# Nanobody against a Listeria SseB family protein: reading the interface change by change

The target is an SseB family protein from *Listeria monocytogenes*, possibly one domain of it. The binder is a nanobody (VHH). Every structure here, and every effect on binding, comes from a structure prediction model's assessment of the interface. Nothing was measured, so whether any of these designs really binds is unknown.

Target sequence: MNEQILLKNDDLLNIIKVLKTNYSKQVEEELYRQMQKSKLLLPAIIREENKISIVKIIDEKENEYLPVFTDWTNFQLYLDSTKESQPIVFTFNEYFNILVADLNLSGIVINPYSHNLVLSRENLNYLEKSQVNIQKGNKFL

Starting nanobody: EVQLVESGGGLVQAGESLRLSCAASGSILSTAIAGWYRQPPGKQREGVAAIIPGGLELYAESVKGRFAISKANAKNTVYLQMNSLRPEDTAVYYCKVYYGRRYYWGQGTQVTVSS

A model of the two together, with the target as the first chain:
Amino acid sequence: MNEQILLKNDDLLNIIKVLKTNYSKQVEEELYRQMQKSKLLLPAIIREENKISIVKIIDEKENEYLPVFTDWTNFQLYLDSTKESQPIVFTFNEYFNILVADLNLSGIVINPYSHNLVLSRENLNYLEKSQVNIQKGNKFL
Amino acid sequence: EVQLVESGGGLVQAGESLRLSCAASGSILSTAIAGWYRQPPGKQREGVAAIIPGGLELYAESVKGRFAISKANAKNTVYLQMNSLRPEDTAVYYCKVYYGRRYYWGQGTQVTVSS
Repeated sequence: MNEQILLKNDDLLNIIKVLKTNYSKQVEEELYRQMQKSKLLLPAIIREENKISIVKIIDEKENEYLPVFTDWTNFQLYLDSTKESQPIVFTFNEYFNILVADLNLSGIVINPYSHNLVLSRENLNYLEKSQVNIQKGNKFL
Repeated sequence: EVQLVESGGGLVQAGESLRLSCAASGSILSTAIAGWYRQPPGKQREGVAAIIPGGLELYAESVKGRFAISKANAKNTVYLQMNSLRPEDTAVYYCKVYYGRRYYWGQGTQVTVSS
């Protein structure tokens, strides 16, 4: 059973839906917190074991984005267009590292064939800086 | 603070190879994102290759199959092997490192490919 097929992001999807219908700064901050905990699917073309090509999408202004998917169902909407890419499961830090490595990327698009949520490089930099180190909780013992 | 020093540039003929090196201060490359950028004459700086912790390698489409990035953590050095060079590869090549949430750049090394 592939990890990619079993991937679920119900909490993240609910926040995306709320954000798109009833924007507030509070919901946006909760989106960021959920993204820090979540794994997403990225389309990649595997050339060799450790050498992959990351798939990008381009908007009308020729800005390049990294497409990311919350689940297998949303990734399958994408597959009808390329058929060569395979989903790879990435954490936030892992796909953020792709943005760091490729300065031509303008950001990410979550579920581009359904929810179509665009996050800019500025949004993702804010998210990366706001990560919280949870202190070990046994200080009271 | 990270200091980067590139070397290995020069004048070569089309079809030849060069290997660029980028020596970093400190023992930081095992956890850093490292890469190579280039600025062709009269053009904007563009990404060439990057290597991410865990070994993921990214390449510009124009150099795939010809260029290879690698690193030697023991030497704190990043390499760019450039094979089958073309005149359009002529540029100043810059090493870039992302470490401690900061970007560091080298001063650049000139690569000139004649026909």

Residues are numbered sequentially along each chain, so the nanobody numbers are not Kabat or IMGT positions.

## The target site and the starting contacts

The site on the target is mostly greasy with a charged rim. One helix offers Phe96, Asn97, Ile98, Val100 and Ala101, with Leu103 and Asn104 in the loop after it. Strands add Ile52, Ile54 and Phe90, plus the basic Arg47 and Lys51. Glu128 and Val132 come from another helix.

In the starting nanobody, Ile33 (CDR1) and Ile52 (CDR2) sit against the Asn97–Ala101 helix. Leu56 and Leu58 (CDR2) cover the strands, and Glu57 lies along Lys51. In CDR3, Tyr98 and Tyr103 rest on Val100, while Arg101 forms a salt bridge with Glu128. The framework residue Tyr37 hydrogen-bonds to the backbone of Ala101 and Leu103. This nanobody is the first reference.

## CDR3 and the centre of CDR2

Step 1 is Y98R, in CDR3. Think of Y98R as a predicted downgrade to binding, so the reference stays. Tyr98 lies on the target's Val100. Arg98 still touches Val100 and adds a salt bridge with Glu128, but Tyr37 loses its hydrogen bond to the backbone of Leu103. Glu128 already has Arg101 as a partner, so a second positive charge probably adds little to offset the lost aromatic ring.

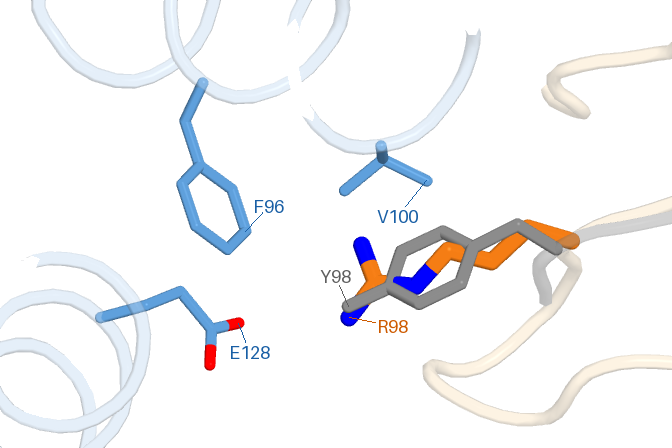
Close-up of Y98R with the old side chain in gray, the new one in orange and the target's Phe96, Val100 and Glu128 in blue. These views use one predicted model apiece and draw its polar contacts as dashes; only those that persist from model to model count as bonds in the text.

Step 2 is I52L + G55E + R101G + Y103F. This variant is likely to bind the target far less avidly than the reference, which is kept. Ile52 had covered Asn97, Ile98 and Ala101, Arg101 had paired with Glu128, and Tyr103 had touched Val100 and Leu103; Gly55 had no steady contact. The model no longer settles on a placement, so there are no new contacts to read. Losing the charge of Arg101 may contribute, but the four changes can't be separated.

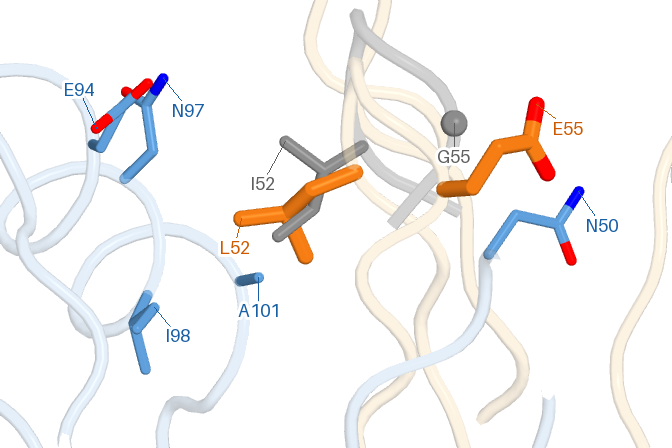
Close-up of I52L and G55E, with the target's Asn50, Glu94, Asn97, Ile98 and Ala101.

Step 3 is Y103D, at the CDR3 residue that touches Val100 and Leu103. Affinity after Y103D is predicted to stand below that of the reference, which carries on unchanged. Asp103 makes no steady contact with the target, and Tyr37 loses its hydrogen bond to the backbone of Leu103. The likely cost is an aromatic surface traded for a small charged group that doesn't reach the greasy patch.

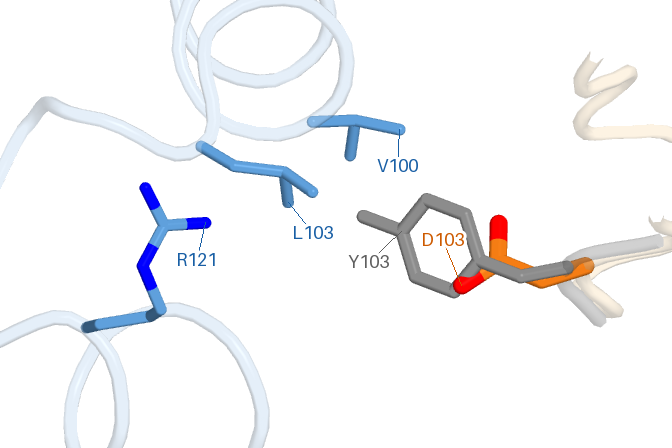
Close-up of Y103D, with the target's Val100, Leu103 and Arg121.

Step 4 is I33L + I52G + Y98L + R101L. Annotation for the binder: the set is expected to make it bind the target much worse, and the reference remains. Before the changes, Ile33 and Ile52 covered the helix, Tyr98 touched Val100 and Arg101 held Glu128. Afterwards the prediction gives no dependable arrangement. Glycine has no side chain to cover the helix and leucine can't pair with Glu128, so both are plausible contributors, though neither is isolated.

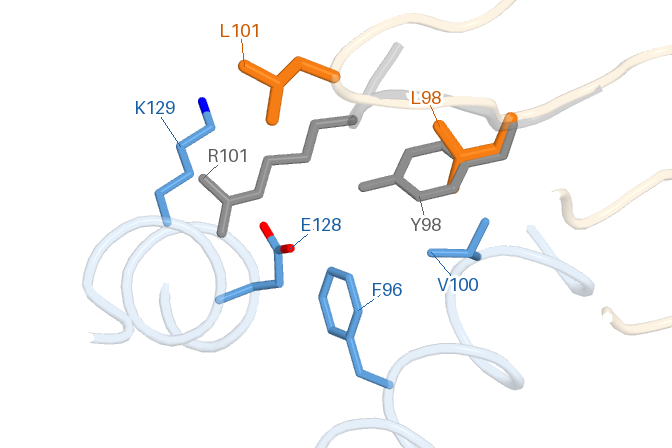
Close-up of R101L and Y98L laid onto the earlier design's pose, with the target's Phe96, Val100, Glu128 and Lys129.

Step 5 is I52N, a single change in CDR2. Per the model, I52N probably impairs recognition of the target severely, so it is not carried forward. Ile52 sits on Asn97, Ile98 and Ala101; with Asn52, the complex has no reliable predicted placement. The likely problem is polarity: an amide replaces a hydrophobic side chain against a largely nonpolar stretch of helix.

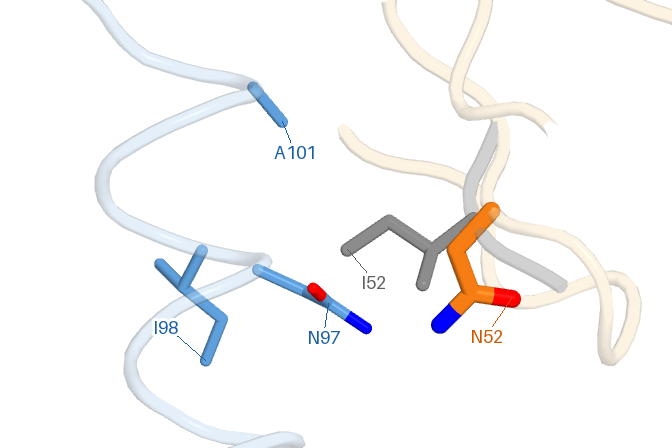
Close-up of I52N laid onto the earlier design's pose, with the target's Asn97, Ile98 and Ala101.

## The CDR3 tip and the CDR2 edge

Step 6 is G100E, in CDR3. Entry — G100E, binder against the target: a predicted improvement on the reference. It becomes the new reference. Neither Gly100 nor Glu100 has a steady contact with the target. What changes is in CDR2, where the backbone of Glu57 now pairs with the backbones of the target's Asn50 and Ile52. The contacts don't show how a change at position 100 would bring that about.

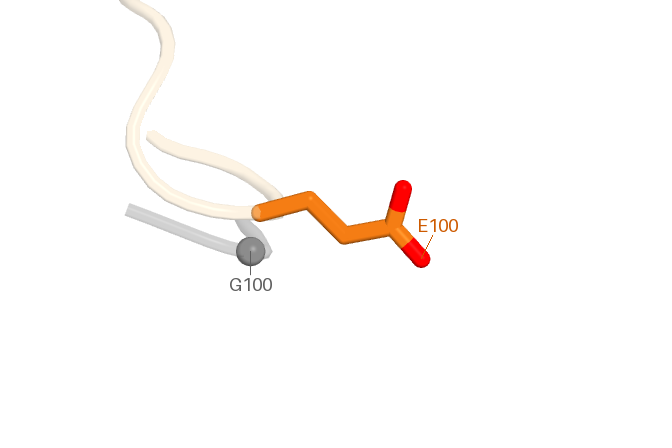
Close-up of G100E, with no target residue close enough to be drawn.

Step 7 is E57D, on that CDR2 edge. Think of E57D as a downgrade to binding, by prediction; the reference holds. Glu57 pairs backbone to backbone with Asn50 and Ile52 and lies along Lys51. Asp57 stays on Lys51 and gains a salt bridge with it, and Leu56 picks up Ile98, but both backbone bonds disappear. The new charge pair probably doesn't repay that loss.

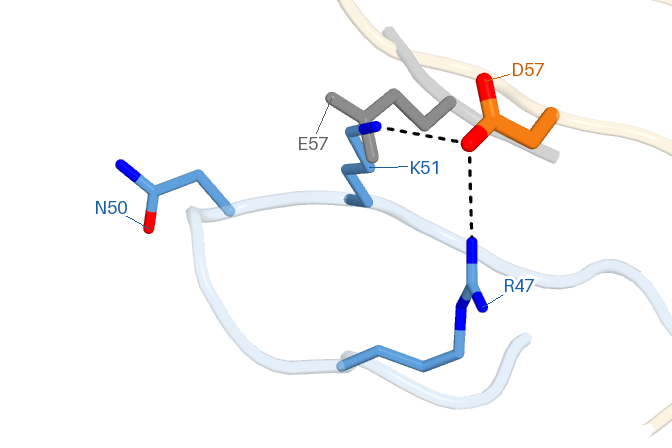
Close-up of E57D, with the target's Arg47, Asn50 and Lys51.

Step 8 is I33Y + Y59S + R101Q + Y103F. This variant is likely to bind the target far less avidly than the reference, which stays in place. Ile33 had touched Asn97, Val100 and Ala101. Tyr59 had lain on Lys51, with its backbone bonded to Ile52 and Ser53. Arg101 had paired with Glu128, and Tyr103 had covered Val100 and Leu103. The modelled complex is now too uncertain to interpret. Neutral glutamine can't replace arginine's salt bridge, which may be part of the cost, but the blame can't be divided.

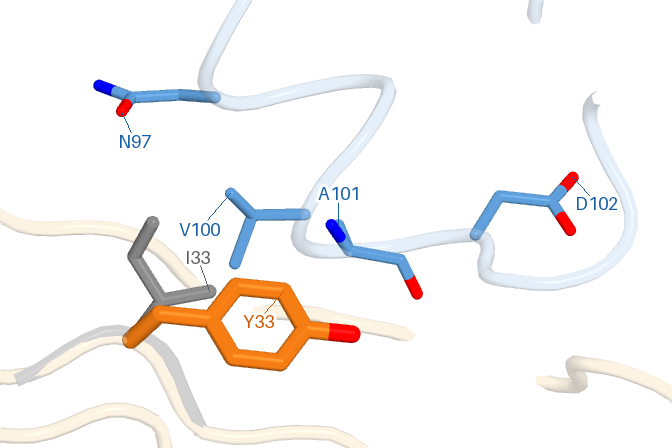
Close-up of I33Y laid onto the earlier design's pose, with the target's Asn97, Val100, Ala101 and Asp102.

Step 9 is Y103F, alone. Affinity after Y103F is predicted to stand far below that of the reference, so Tyr103 is retained. Tyrosine and phenylalanine differ by one hydroxyl, and Tyr103 has only packing contacts, with Val100 and Leu103. Phe103 leaves the model without a trustworthy placement. The listed contacts don't explain so large an effect from so small a change.

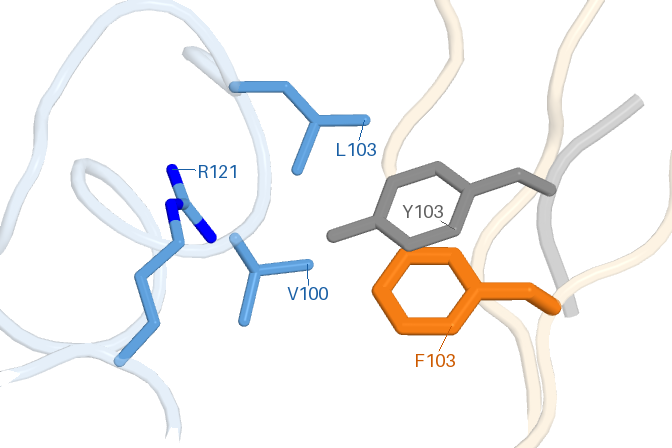
Close-up of Y103F, with the target's Val100, Leu103 and Arg121.

## The hydrophobic face of CDR2

Step 10 is L58P. Annotation for the binder: L58P is predicted to make it bind the target much worse, and the reference is unchanged. Leu58 covers Ile52 and Ile98 on the target. With Pro58, no well-defined complex emerges. Proline is smaller than leucine, so it probably fills that greasy contact less well.

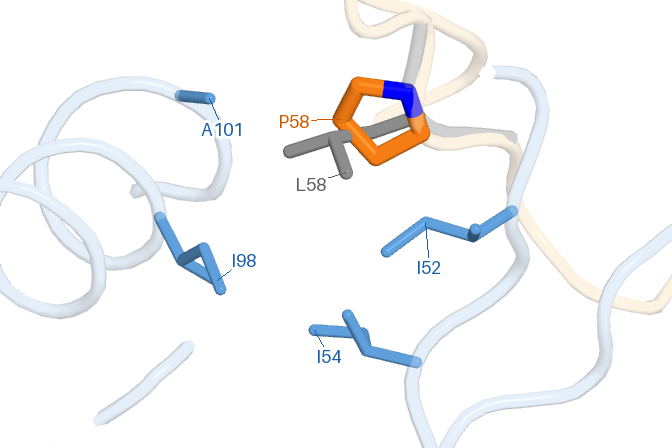
Close-up of L58P laid onto the earlier design's pose, with the target's Ile52, Ile54, Ile98 and Ala101.

Step 11 is I52L, alone. Per the model, I52L probably enhances recognition of the target by a wide margin, and it becomes the new reference. In the G100E background Ile52 touches only Asn97, and Leu52 does the same. The one added contact is Arg101 packing along Glu128. Leucine keeps the hydrophobic character and the size of isoleucine, which fits its being accepted, but the contacts don't account for the scale of the gain.

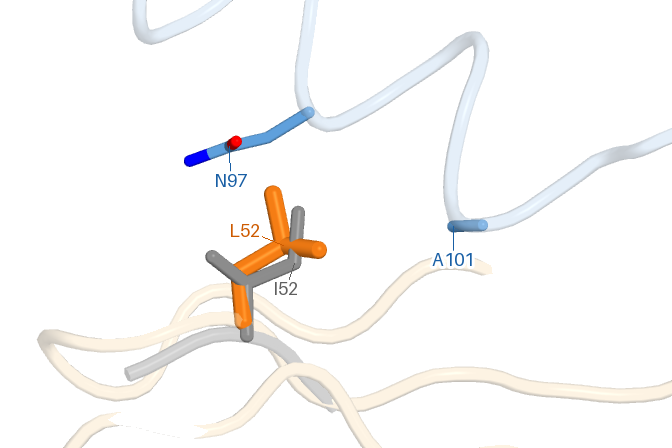
Close-up of I52L, with the target's Asn97 and Ala101.

Step 12 is P53L, next door. Entry — P53L, binder against the target: no real change from the reference is predicted, and P53L is not adopted. Pro53 only grazes Asn97, and so does Leu53. Elsewhere Leu56 gains Phe90 while Ile33 loses Ala101. One hydrophobic contact gained for one lost is consistent with a flat result.

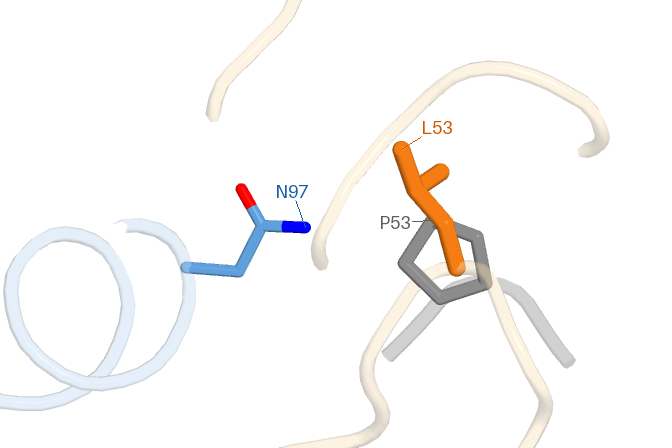
Close-up of P53L, with the target's Asn97.

Step 13 is I33T + A50P + L52F + Y98F. Think of this set as a large predicted downgrade to binding; the reference stays. Ile33 had covered Asn97, Val100 and Ala101, Ala50 had touched Ala101, Leu52 had met Asn97 and Tyr98 had met Val100. The prediction offers no stable picture of the new contacts. Threonine is more polar than isoleucine and may suit the helix less, but no single change can be held responsible.

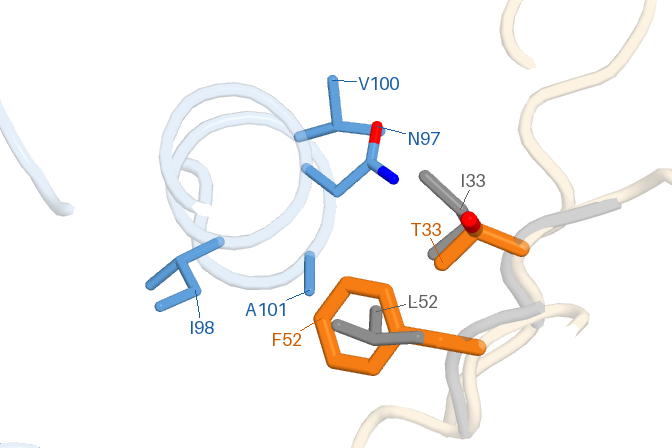
Close-up of L52F and I33T laid onto the earlier design's pose, with the target's Asn97, Ile98, Val100 and Ala101.

## The Glu128 contact and the CDR loops around it

Step 14 is R101Y, in CDR3. This variant is likely to bind the target less avidly than the reference, so Arg101 is kept. Arg101 both packs along Glu128 and forms a salt bridge with it. Tyr101 still touches Glu128 and reaches Val132, but it is neutral. The extra contact probably doesn't make up for the missing charge pair.

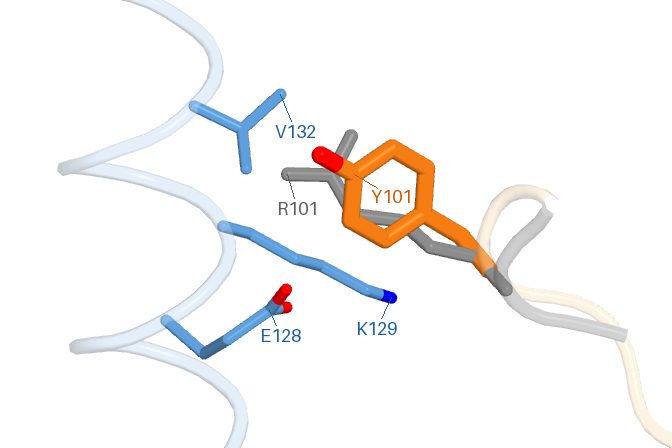
Close-up of R101Y, with the target's Glu128, Lys129 and Val132.

Step 15 is E57D, now in the background that carries G100E and I52L. Affinity after E57D is predicted to stand far below that of the reference, which is retained. Glu57's backbone bonds to Asn50 and Ile52 vanish, as does its contact with Lys51; Asp57 merely grazes Ile52. Tyr59 also leaves Lys51 and Leu58 leaves Ile52. Leu52 gains Ile98 and Ala101, and Leu56 swaps Asn50 for Phe90. Aspartate's shorter side chain probably serves this edge poorly.

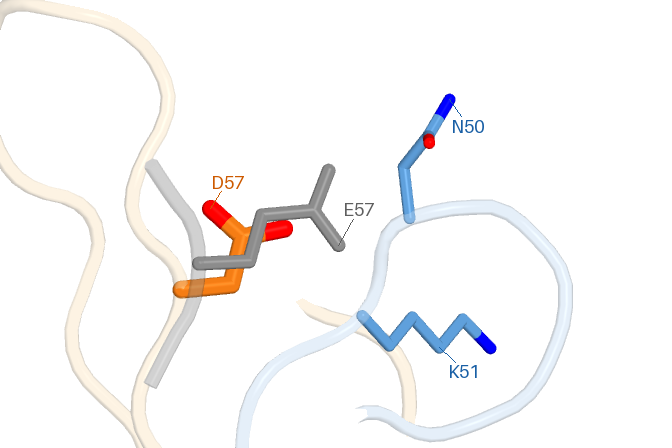
Close-up of E57D, with the target's Asn50 and Lys51.

Step 16 is A34V + P53L + R102V + Y103D. Annotation for the binder: the set is predicted to make it bind the target better, and it becomes the new reference. Positions 34 and 102 have no steady target contact before or after, and Leu53 still only grazes Asn97. Asp103 gives up Tyr103's contacts with Val100 and Leu103. Tyr37 gains packing on Ala101 but loses its hydrogen bond to the backbone of Leu103, and Ile33 loses Ala101. These contacts don't explain the gain. P53L alone was flat on this same reference, so the benefit probably involves the other changes, singly or together.

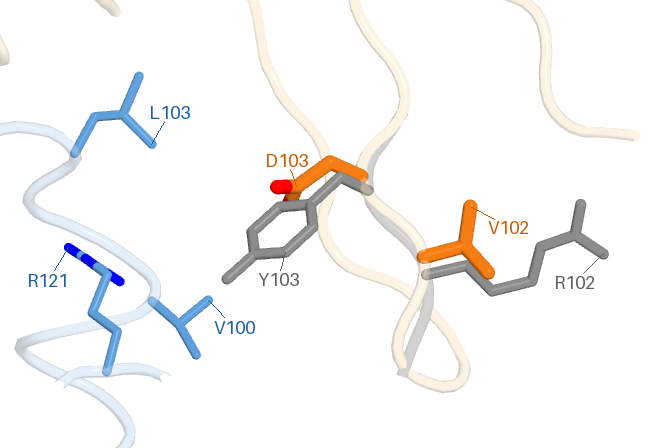
Close-up of Y103D and R102V, with the target's Val100, Leu103 and Arg121.

That last variant is the overall best. It carries A34V, I52L, P53L, G100E, R102V and Y103D, and it is predicted to bind far better than the starting nanobody.

Best design: EVQLVESGGGLVQAGESLRLSCAASGSILSTAIVGWYRQPPGKQREGVAAILLGGLELYAESVKGRFAISKANAKNTVYLQMNSLRPEDTAVYYCKVYYERVDYWGQGTQVTVSS

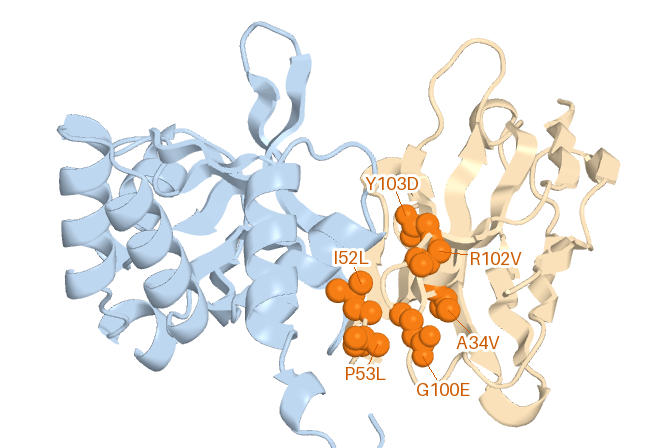
The whole complex, with the target in pale blue, the binder in pale orange and the side chains that differ from the start as orange spheres.

## What this target wants from a binder

The predictions favor a hydrophobic CDR2 face. Position 52 wants a mid-sized aliphatic side chain: leucine is preferred to isoleucine, and asparagine is best avoided. Glycine and phenylalanine there appear only in losing groups, so their own effects are open. Leucine at 58 suits Ile52 and Ile98, and proline is disfavored. Leu56 adds cover over Asn50, Ile52 and Phe90.

Position 57 favors glutamate. Aspartate is predicted to be worse in both backgrounds, each time with the backbone pairing to Asn50 and Ile52 lost.

Position 101 wants a positive charge facing Glu128. Tyrosine is predicted to be worse on its own, and the groups that replace Arg101 with glycine, leucine or glutamine all do badly, though those groups don't isolate it. At 98, tyrosine on Val100 is preferred to arginine; leucine and phenylalanine are untested alone. Ile33 is also worth keeping, with less certainty, because it changes only within groups.

Position 103 depends on its surroundings. Phenylalanine is strongly disfavored, and aspartate is worse alone in the starting design yet present in the best one. Glutamate at 100 is favored without touching the target, a reminder that a useful change need not sit at the contact surface.